User: The target is a DUF3768 domain-containing protein from the Rhizobium/Agrobacterium group.

Target sequence: MEKVVDPKIFRIRYLNDELRTEGSCRNGRVVAAGRLAQEHEKIGAVAAAVAAFDEWSDGDDPYGEHDFGKLDVDGEAVIWKIDYFSLDELHGSDHPEDPNVTVRILTLMFAEDY

Starting antibody Fv, numbered sequentially along each chain: VH: QVQLQESGPGLVAPSQSLSITCTVSGFSLTVLDVNWVRQPPGKGLEWLGMITLIGYFYYNSALKSRLSISKDNSKSQVFLKMNSLHTDDTARYYCARGPIRDLEYWGQGTTLTVSS VL: DIVLTQSPASLSASVGETVTITCRASGNINGQLAWYQQKQGKSPQLLVYSASKLADGVPSRFSGSGSGTQYSLKINSLQPEDFGSYYCQHEFRNLYTFGGGTKLEIK

Modelled complex:
Amino acid sequence: MEKVVDPKIFRIRYLNDELRTEGSCRNGRVVAAGRLAQEHEKIGAVAAAVAAFDEWSDGDDPYGEHDFGKLDVDGEAVIWKIDYFSLDELHGSDHPEDPNVTVRILTLMFAEDY
Amino acid sequence: QVQLQESGPGLVAPSQSLSITCTVSGFSLTVLDVNWVRQPPGKGLEWLGMITLIGYFYYNSALKSRLSISKDNSKSQVFLKMNSLHTDDTARYYCARGPIRDLEYWGQGTTLTVSS
Amino acid sequence: DIVLTQSPASLSASVGETVTITCRASGNINGQLAWYQQKQGKSPQLLVYSASKLADGVPSRFSGSGSGTQYSLKINSLQPEDFGSYYCQHEFRNLYTFGGGTKLEIK
């Protein structure tokens, strides 16, 4: 079963993994949402656990983009996801493979908020 | 308790503009995306677009030129606006939300009739 | 862009029968397919996600299956409340598409 629908998937995965594991990339940002955004002392541990995430499944990662995952961090369920936006517009990016024209946002949150 | 409820004008003349409001409760618009879907009488479901928790949006490419989706997080409201209405835009309009990749919660929908 | 083609467009069956509805994708969607039930005059309700996983509260007589481009929803031992319309749906990069629907009517 092929996981790749878009021929540019390797580049997208690489950029997503860079943002997730390094905490930054060109035009990339990491944000916390919901309760996690208010519990500043926990954000570092959550980000570190998400950076170490490697439990890919067809259900959560059907295309191999590495753009979503779920995990437990210190007894609390966390989700993370990456979305792609245009640089200067409030729209989705037509070119998620190109970091020069795409804002890539990794959002961290407790699963209870999701 | 997660709830979504649509409200709109009901009847609108062709070439006019539509504004439909989705009022949500039981979740925050700062953590979840909201989608708009419509259904013409006797026909199937058509996805219109969505607004993300960050406030950026995606549109059905066939309707992109006529659609605008926005939200007010503090009022728990999402807005769908459509310009240049045609009689083909007559449909029931729904808002719906996640989780990722599917739509678990739907409003009851509101009917828009576009007629002279 | 992925196009979902459902078949049949309509189907008549009796209570107690087993029916199968299909959804064909124009390209490989790797199991990322949901099924919805819509009763007359009501909002759609999620039945199946990720091709084969039942949403909470959905009876076990419903099952989803498939891979690649071919997917099916099977309803064992139809009940009176199962009649209505059924839709498949796919999502890719926050873009959603629905199949054309299958109307299931009582014979």

Model: The structures and binding outcomes here are all predictions, with no experimental measurements behind them.

User: If the first step were VL Q32Y+R93G, would binding suffer?

Model: Yes, predicted binding would suffer badly. VL Q32 rests against target P62 and Y63, while VL R93 forms a salt bridge with target E65. Glycine cannot keep that bridge, but the variant has no reliable pose to show which substitution matters.

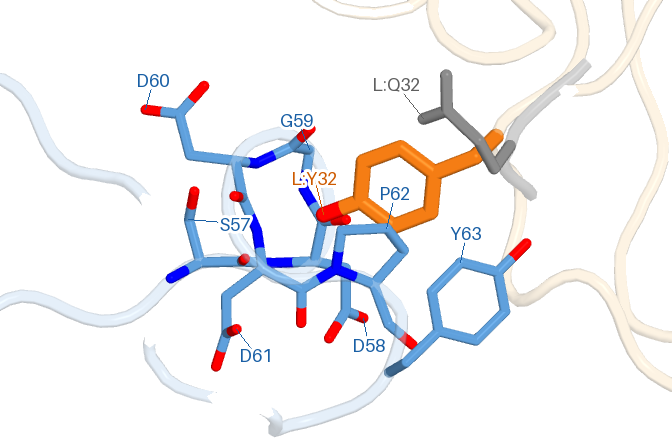
VL Q32Y overlaid on the earlier pose near target P62 and Y63, with the old side chain gray, the new orange and target residues blue. Dashes in these pictures mark polar contacts in a single prediction; the text goes by what most predictions agree on, which may be fewer bonds.

User: Does VL H90L+F92R make the binder less effective?

Model: No, it is predicted to be more effective and becomes the running best. VL L90 gives up a hydrogen bond to target Y63, but VL R92 still packs against that ring and adds a salt bridge to target E65. The charge pairing plausibly outweighs the loss.

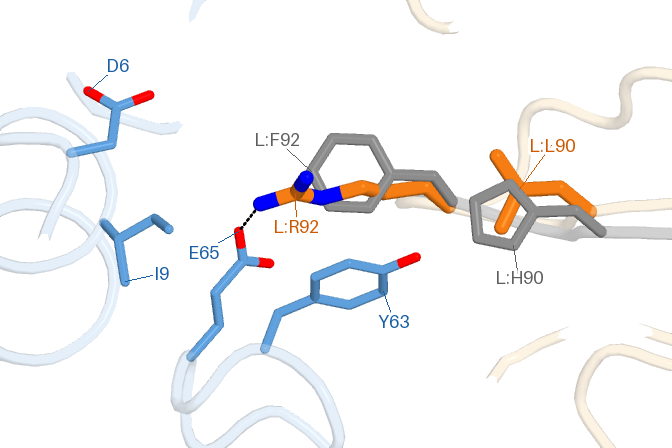
VL H90L+F92R with target Y63 and E65.

User: Rate VH I100L + VL L90I: helps, hurts, or neutral?

Model: About neutral in the predictions, so the running best stays. VH L100 still lies against target F68 and Y114, though its backbone hydrogen bond to the latter disappears. VL position 90 makes little contact either way.

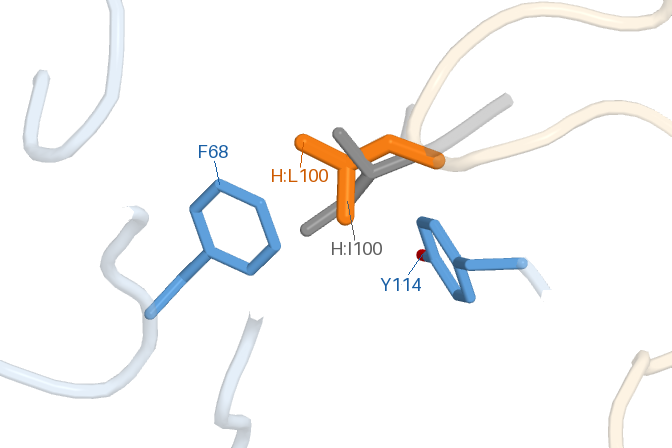
VH I100L with target F68 and Y114.

User: Would binding suffer with VH P99K?

Model: No, modelled binding improves, and the substitution is kept. Proline only grazes target Y114, whereas lysine packs against it, probably helped by its longer reach.

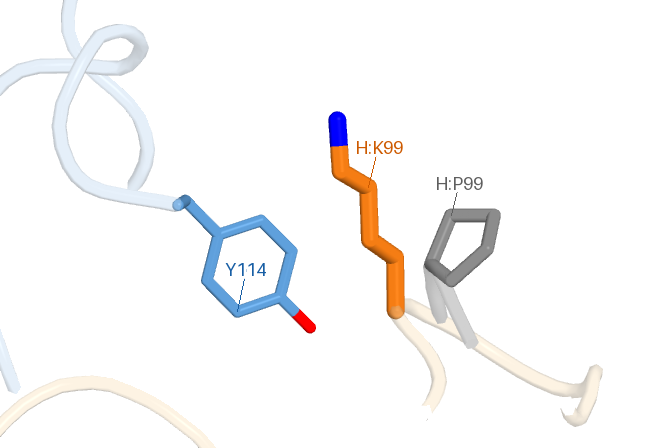
VH P99K beside target Y114.

User: Does VH L53N + VL R92K render the binder less effective?

Model: Yes, far less, by prediction. VH position 53 trades packing against target T107 for a hydrogen bond to target K81. VL K92 keeps its charge but loses the bridge to target E65, and VL I29 loses its backbone bond to target Y63. Either substitution could be responsible.

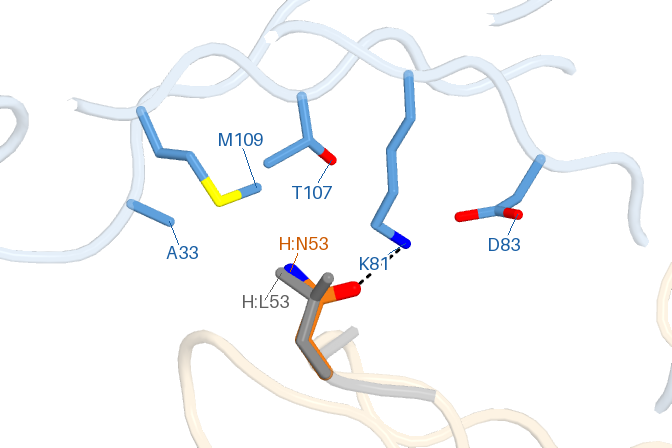
VH L53N with target K81 and T107.

User: How does VH Y56L+Y58P rate?

Model: It hurts predicted binding greatly. The tyrosines' hydrogen bonds to target E89 and the target Y84 backbone vanish, as do the backbone bonds from VH F57 to target L90 and G92. Proline may also distort this stretch of CDR-H2.

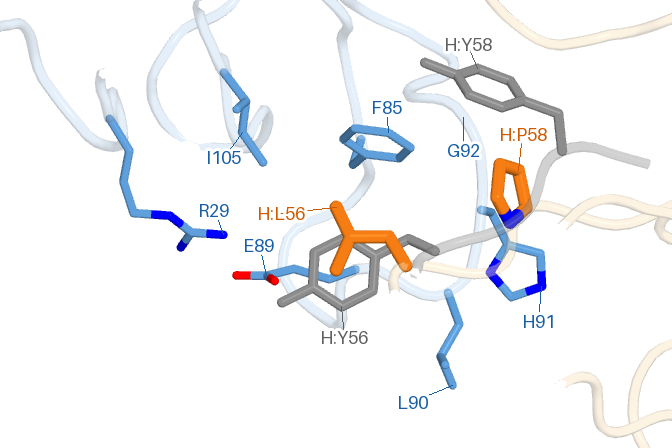
VH Y56L+Y58P with target F85, E89, L90 and G92.

User: If VH L53F+Y56F were made, would binding suffer?

Model: Yes, a steep drop is predicted. VH F53 still meets target T107, but VH F56 lacks the hydroxyl that bonded to target E89, and it contacts target I105 in place of VH I54. The missing hydroxyl or the added bulk at VH position 53 may be the cost.

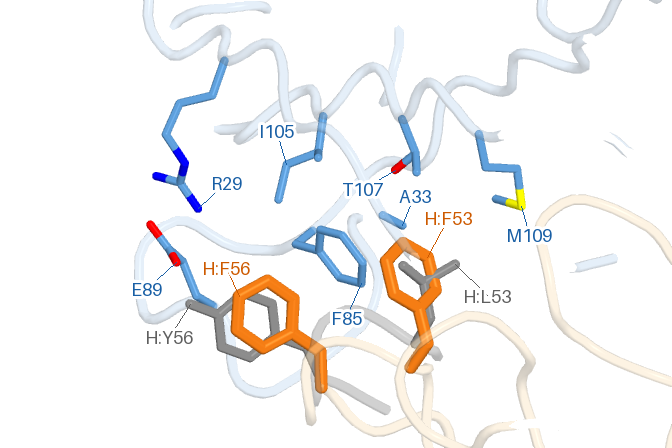
VH L53F+Y56F with target E89, I105 and T107.

User: Is the binder less effective with VL N30D+R93S?

Model: Yes, it is expected to be much less effective. VL N30 hydrogen-bonds to the backbone of target P62, and VL R93 pairs with target E65. The variant cannot be placed reliably, but adding an acid and removing a base probably suits this acidic loop poorly.

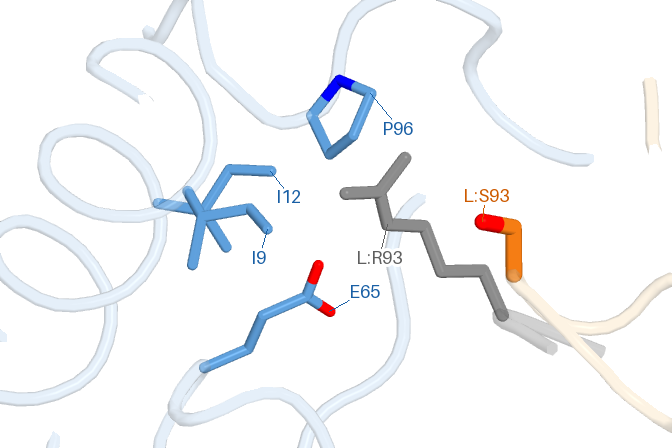
VL R93S overlaid on the earlier pose near target E65 and P96.

User: Rate VH V31L: helps, hurts, or neutral?

Model: It hurts computed binding severely. Leucine keeps contact with target D113 but shifts from target A33 to G34, while CDR-H2 loses contacts with target L90 and T107. The larger side chain seems to nudge VH out of position.

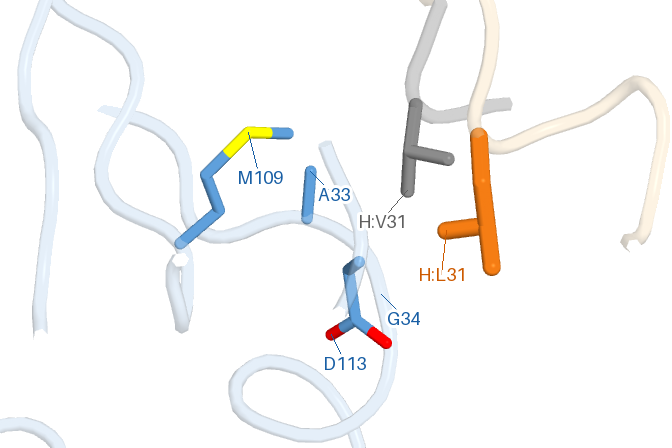
VH V31L with target A33, G34 and D113.

User: Would binding suffer with VH Y59F?

Model: Yes, predicted binding weakens. Both rings lie against target H91, and although VH L53 loses touch with target T107, the contacts offer no clear explanation.

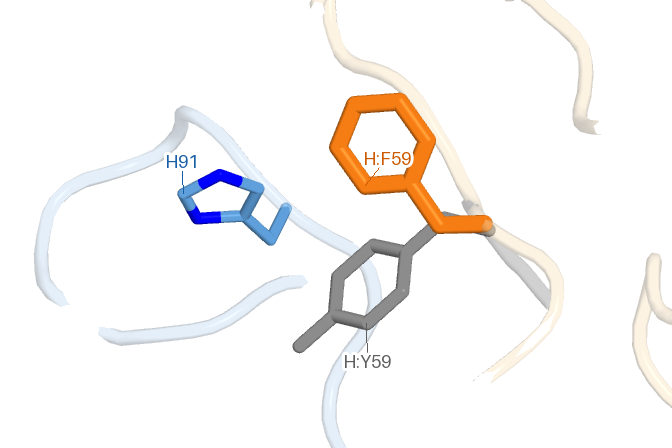
VH Y59F beside target H91.

User: Does VH T52I+F57A leave the binder less effective?

Model: No, it is modelled as more effective, making it the running best. VH I52 packs against target D83 as well as F85, VH Y56 gains a hydrogen bond to target R29, and VH V31 reaches target M109. VH A57 drops the backbone bonds to target L90 and G92, and the bridge from VH D33 to target K81 goes too. A better fit nearby apparently compensates, though neither substitution can be credited alone.

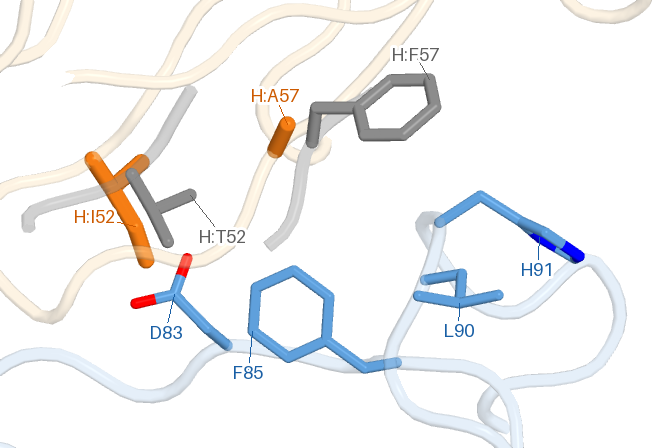
VH T52I+F57A with target D83, F85, L90 and H91.

User: Does VH Y56T + VL R93I help, hurt, or change nothing?

Model: It hurts predicted binding sharply, and no dependable pose emerges. Threonine is probably too short to replace VH Y56's bonds to target R29 and E89, and isoleucine cannot form a salt bridge with target E65.

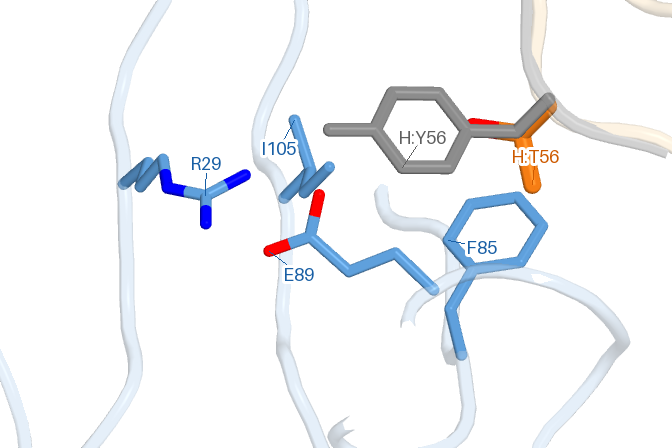
VH Y56T overlaid on the earlier pose near target R29, F85 and E89.

User: If the next step were VH Y56P+Y58P, would binding suffer?

Model: Yes, heavily, according to the predictions. VH P56 still touches target F85 but cannot hydrogen-bond to target R29 and E89 as tyrosine does. VH P58 makes no lasting contact, forfeiting bonds to target D83 and the target Y84 backbone.

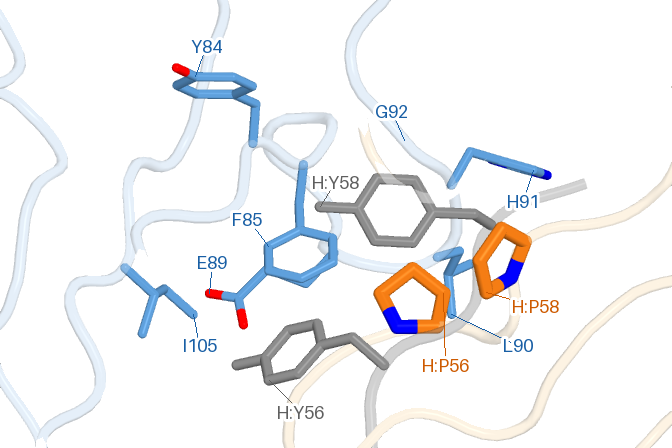
VH Y56P+Y58P with target Y84, F85 and E89.

User: Does VH Y58M+Y59N make the binder less effective?

Model: Yes, less effective in the model. VH M58 keeps contact with target F85 but loses both of tyrosine's hydrogen bonds, and VH N59 only brushes target H91. The bridge from VH D33 to target K81 returns, though that aspartate also sits near the like charge of target D83.

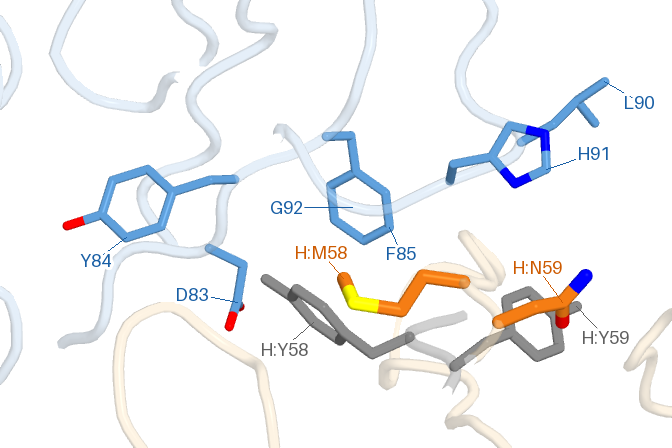
VH Y58M+Y59N with target D83, F85 and H91.

User: Rate VH R101H + VL N28Q: helps, hurts, or neutral?

Model: It hurts, with a large predicted loss. VH R101 packs against target P62, whereas the shorter histidine merely skims target G59. VL position 28 hardly reaches target Y63 in either form, so the VH substitution is the likelier cause.

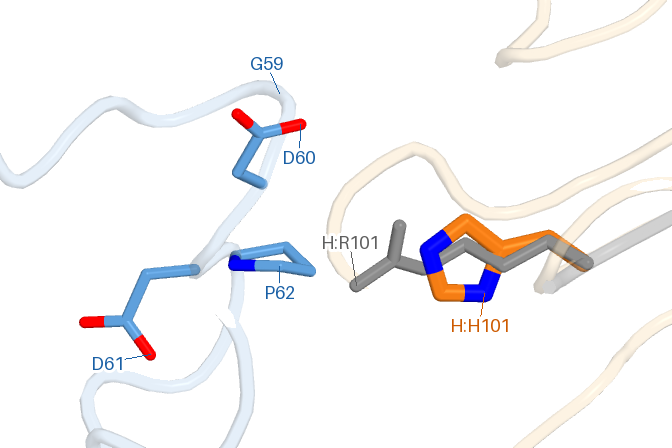
VH R101H with target G59 and P62.

User: Would binding suffer with VH L32K + VL G31N?

Model: No, predicted binding improves, and both are kept. VH K32 retains packing against target Y114 and adds hydrogen bonds to the backbone of target D113 and Y114, while VH K99 loses its contact there. VL position 31 makes no consistent contact before or after, which suggests the gain comes from lysine meeting the target's acidic end.

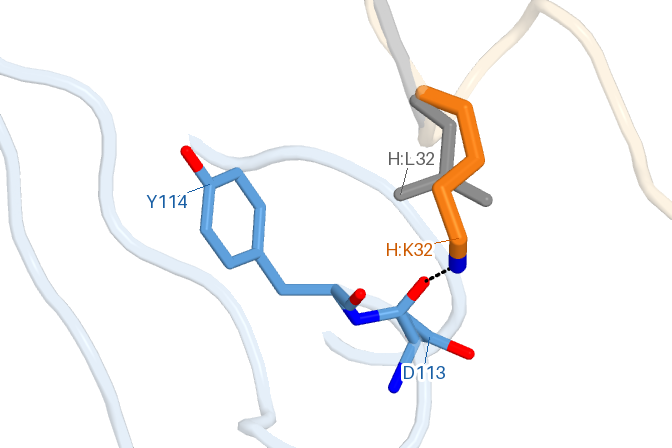
VH L32K with target D113 and Y114.

User: Which design is best overall?

Model: The one carrying VH L32K+T52I+F57A+P99K and VL G31N+H90L+F92R. It is predicted to bind far better than the start, with a confidently modelled interface.

Final design: VH: QVQLQESGPGLVAPSQSLSITCTVSGFSLTVKDVNWVRQPPGKGLEWLGMIILIGYAYYNSALKSRLSISKDNSKSQVFLKMNSLHTDDTARYYCARGKIRDLEYWGQGTTLTVSS VL: DIVLTQSPASLSASVGETVTITCRASGNINNQLAWYQQKQGKSPQLLVYSASKLADGVPSRFSGSGSGTQYSLKINSLQPEDFGSYYCQLERRNLYTFGGGTKLEIK

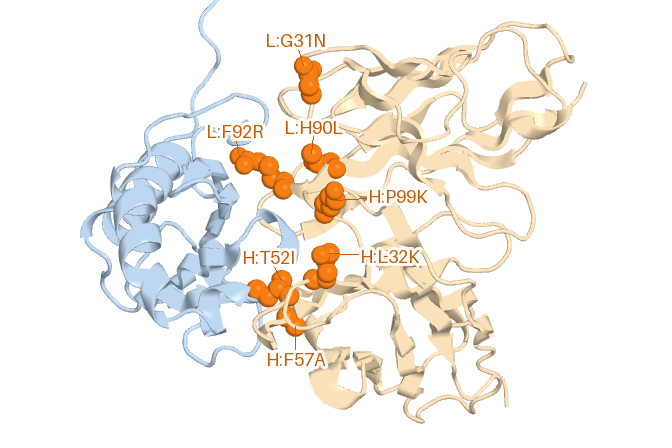
The final complex, with the target pale blue, the binder pale orange and side chains that differ from the start as orange spheres.

User: What does this target want from a binder?

Model: The predictions favor tyrosines at VH 56 and 58, whose rings join VH I52 around target F85 while they hydrogen-bond to target R29, E89, D83 and Y84. They also favor tyrosine at VH 59 and a compact valine at VH 31. Around target Y114, they prefer lysine at VH 32 and an aliphatic side chain at VH 100. Along the target's acidic loop, arginines at VL 92 and 93 pair with target E65, while VH R101, VL N30 and VL Q32 cover target P62 and Y63.

They argue against leucine at VH 31, replacing those CDR-H2 tyrosines, and removing those arginines. Most of these losses come from paired substitutions, so the share of any one position remains an inference.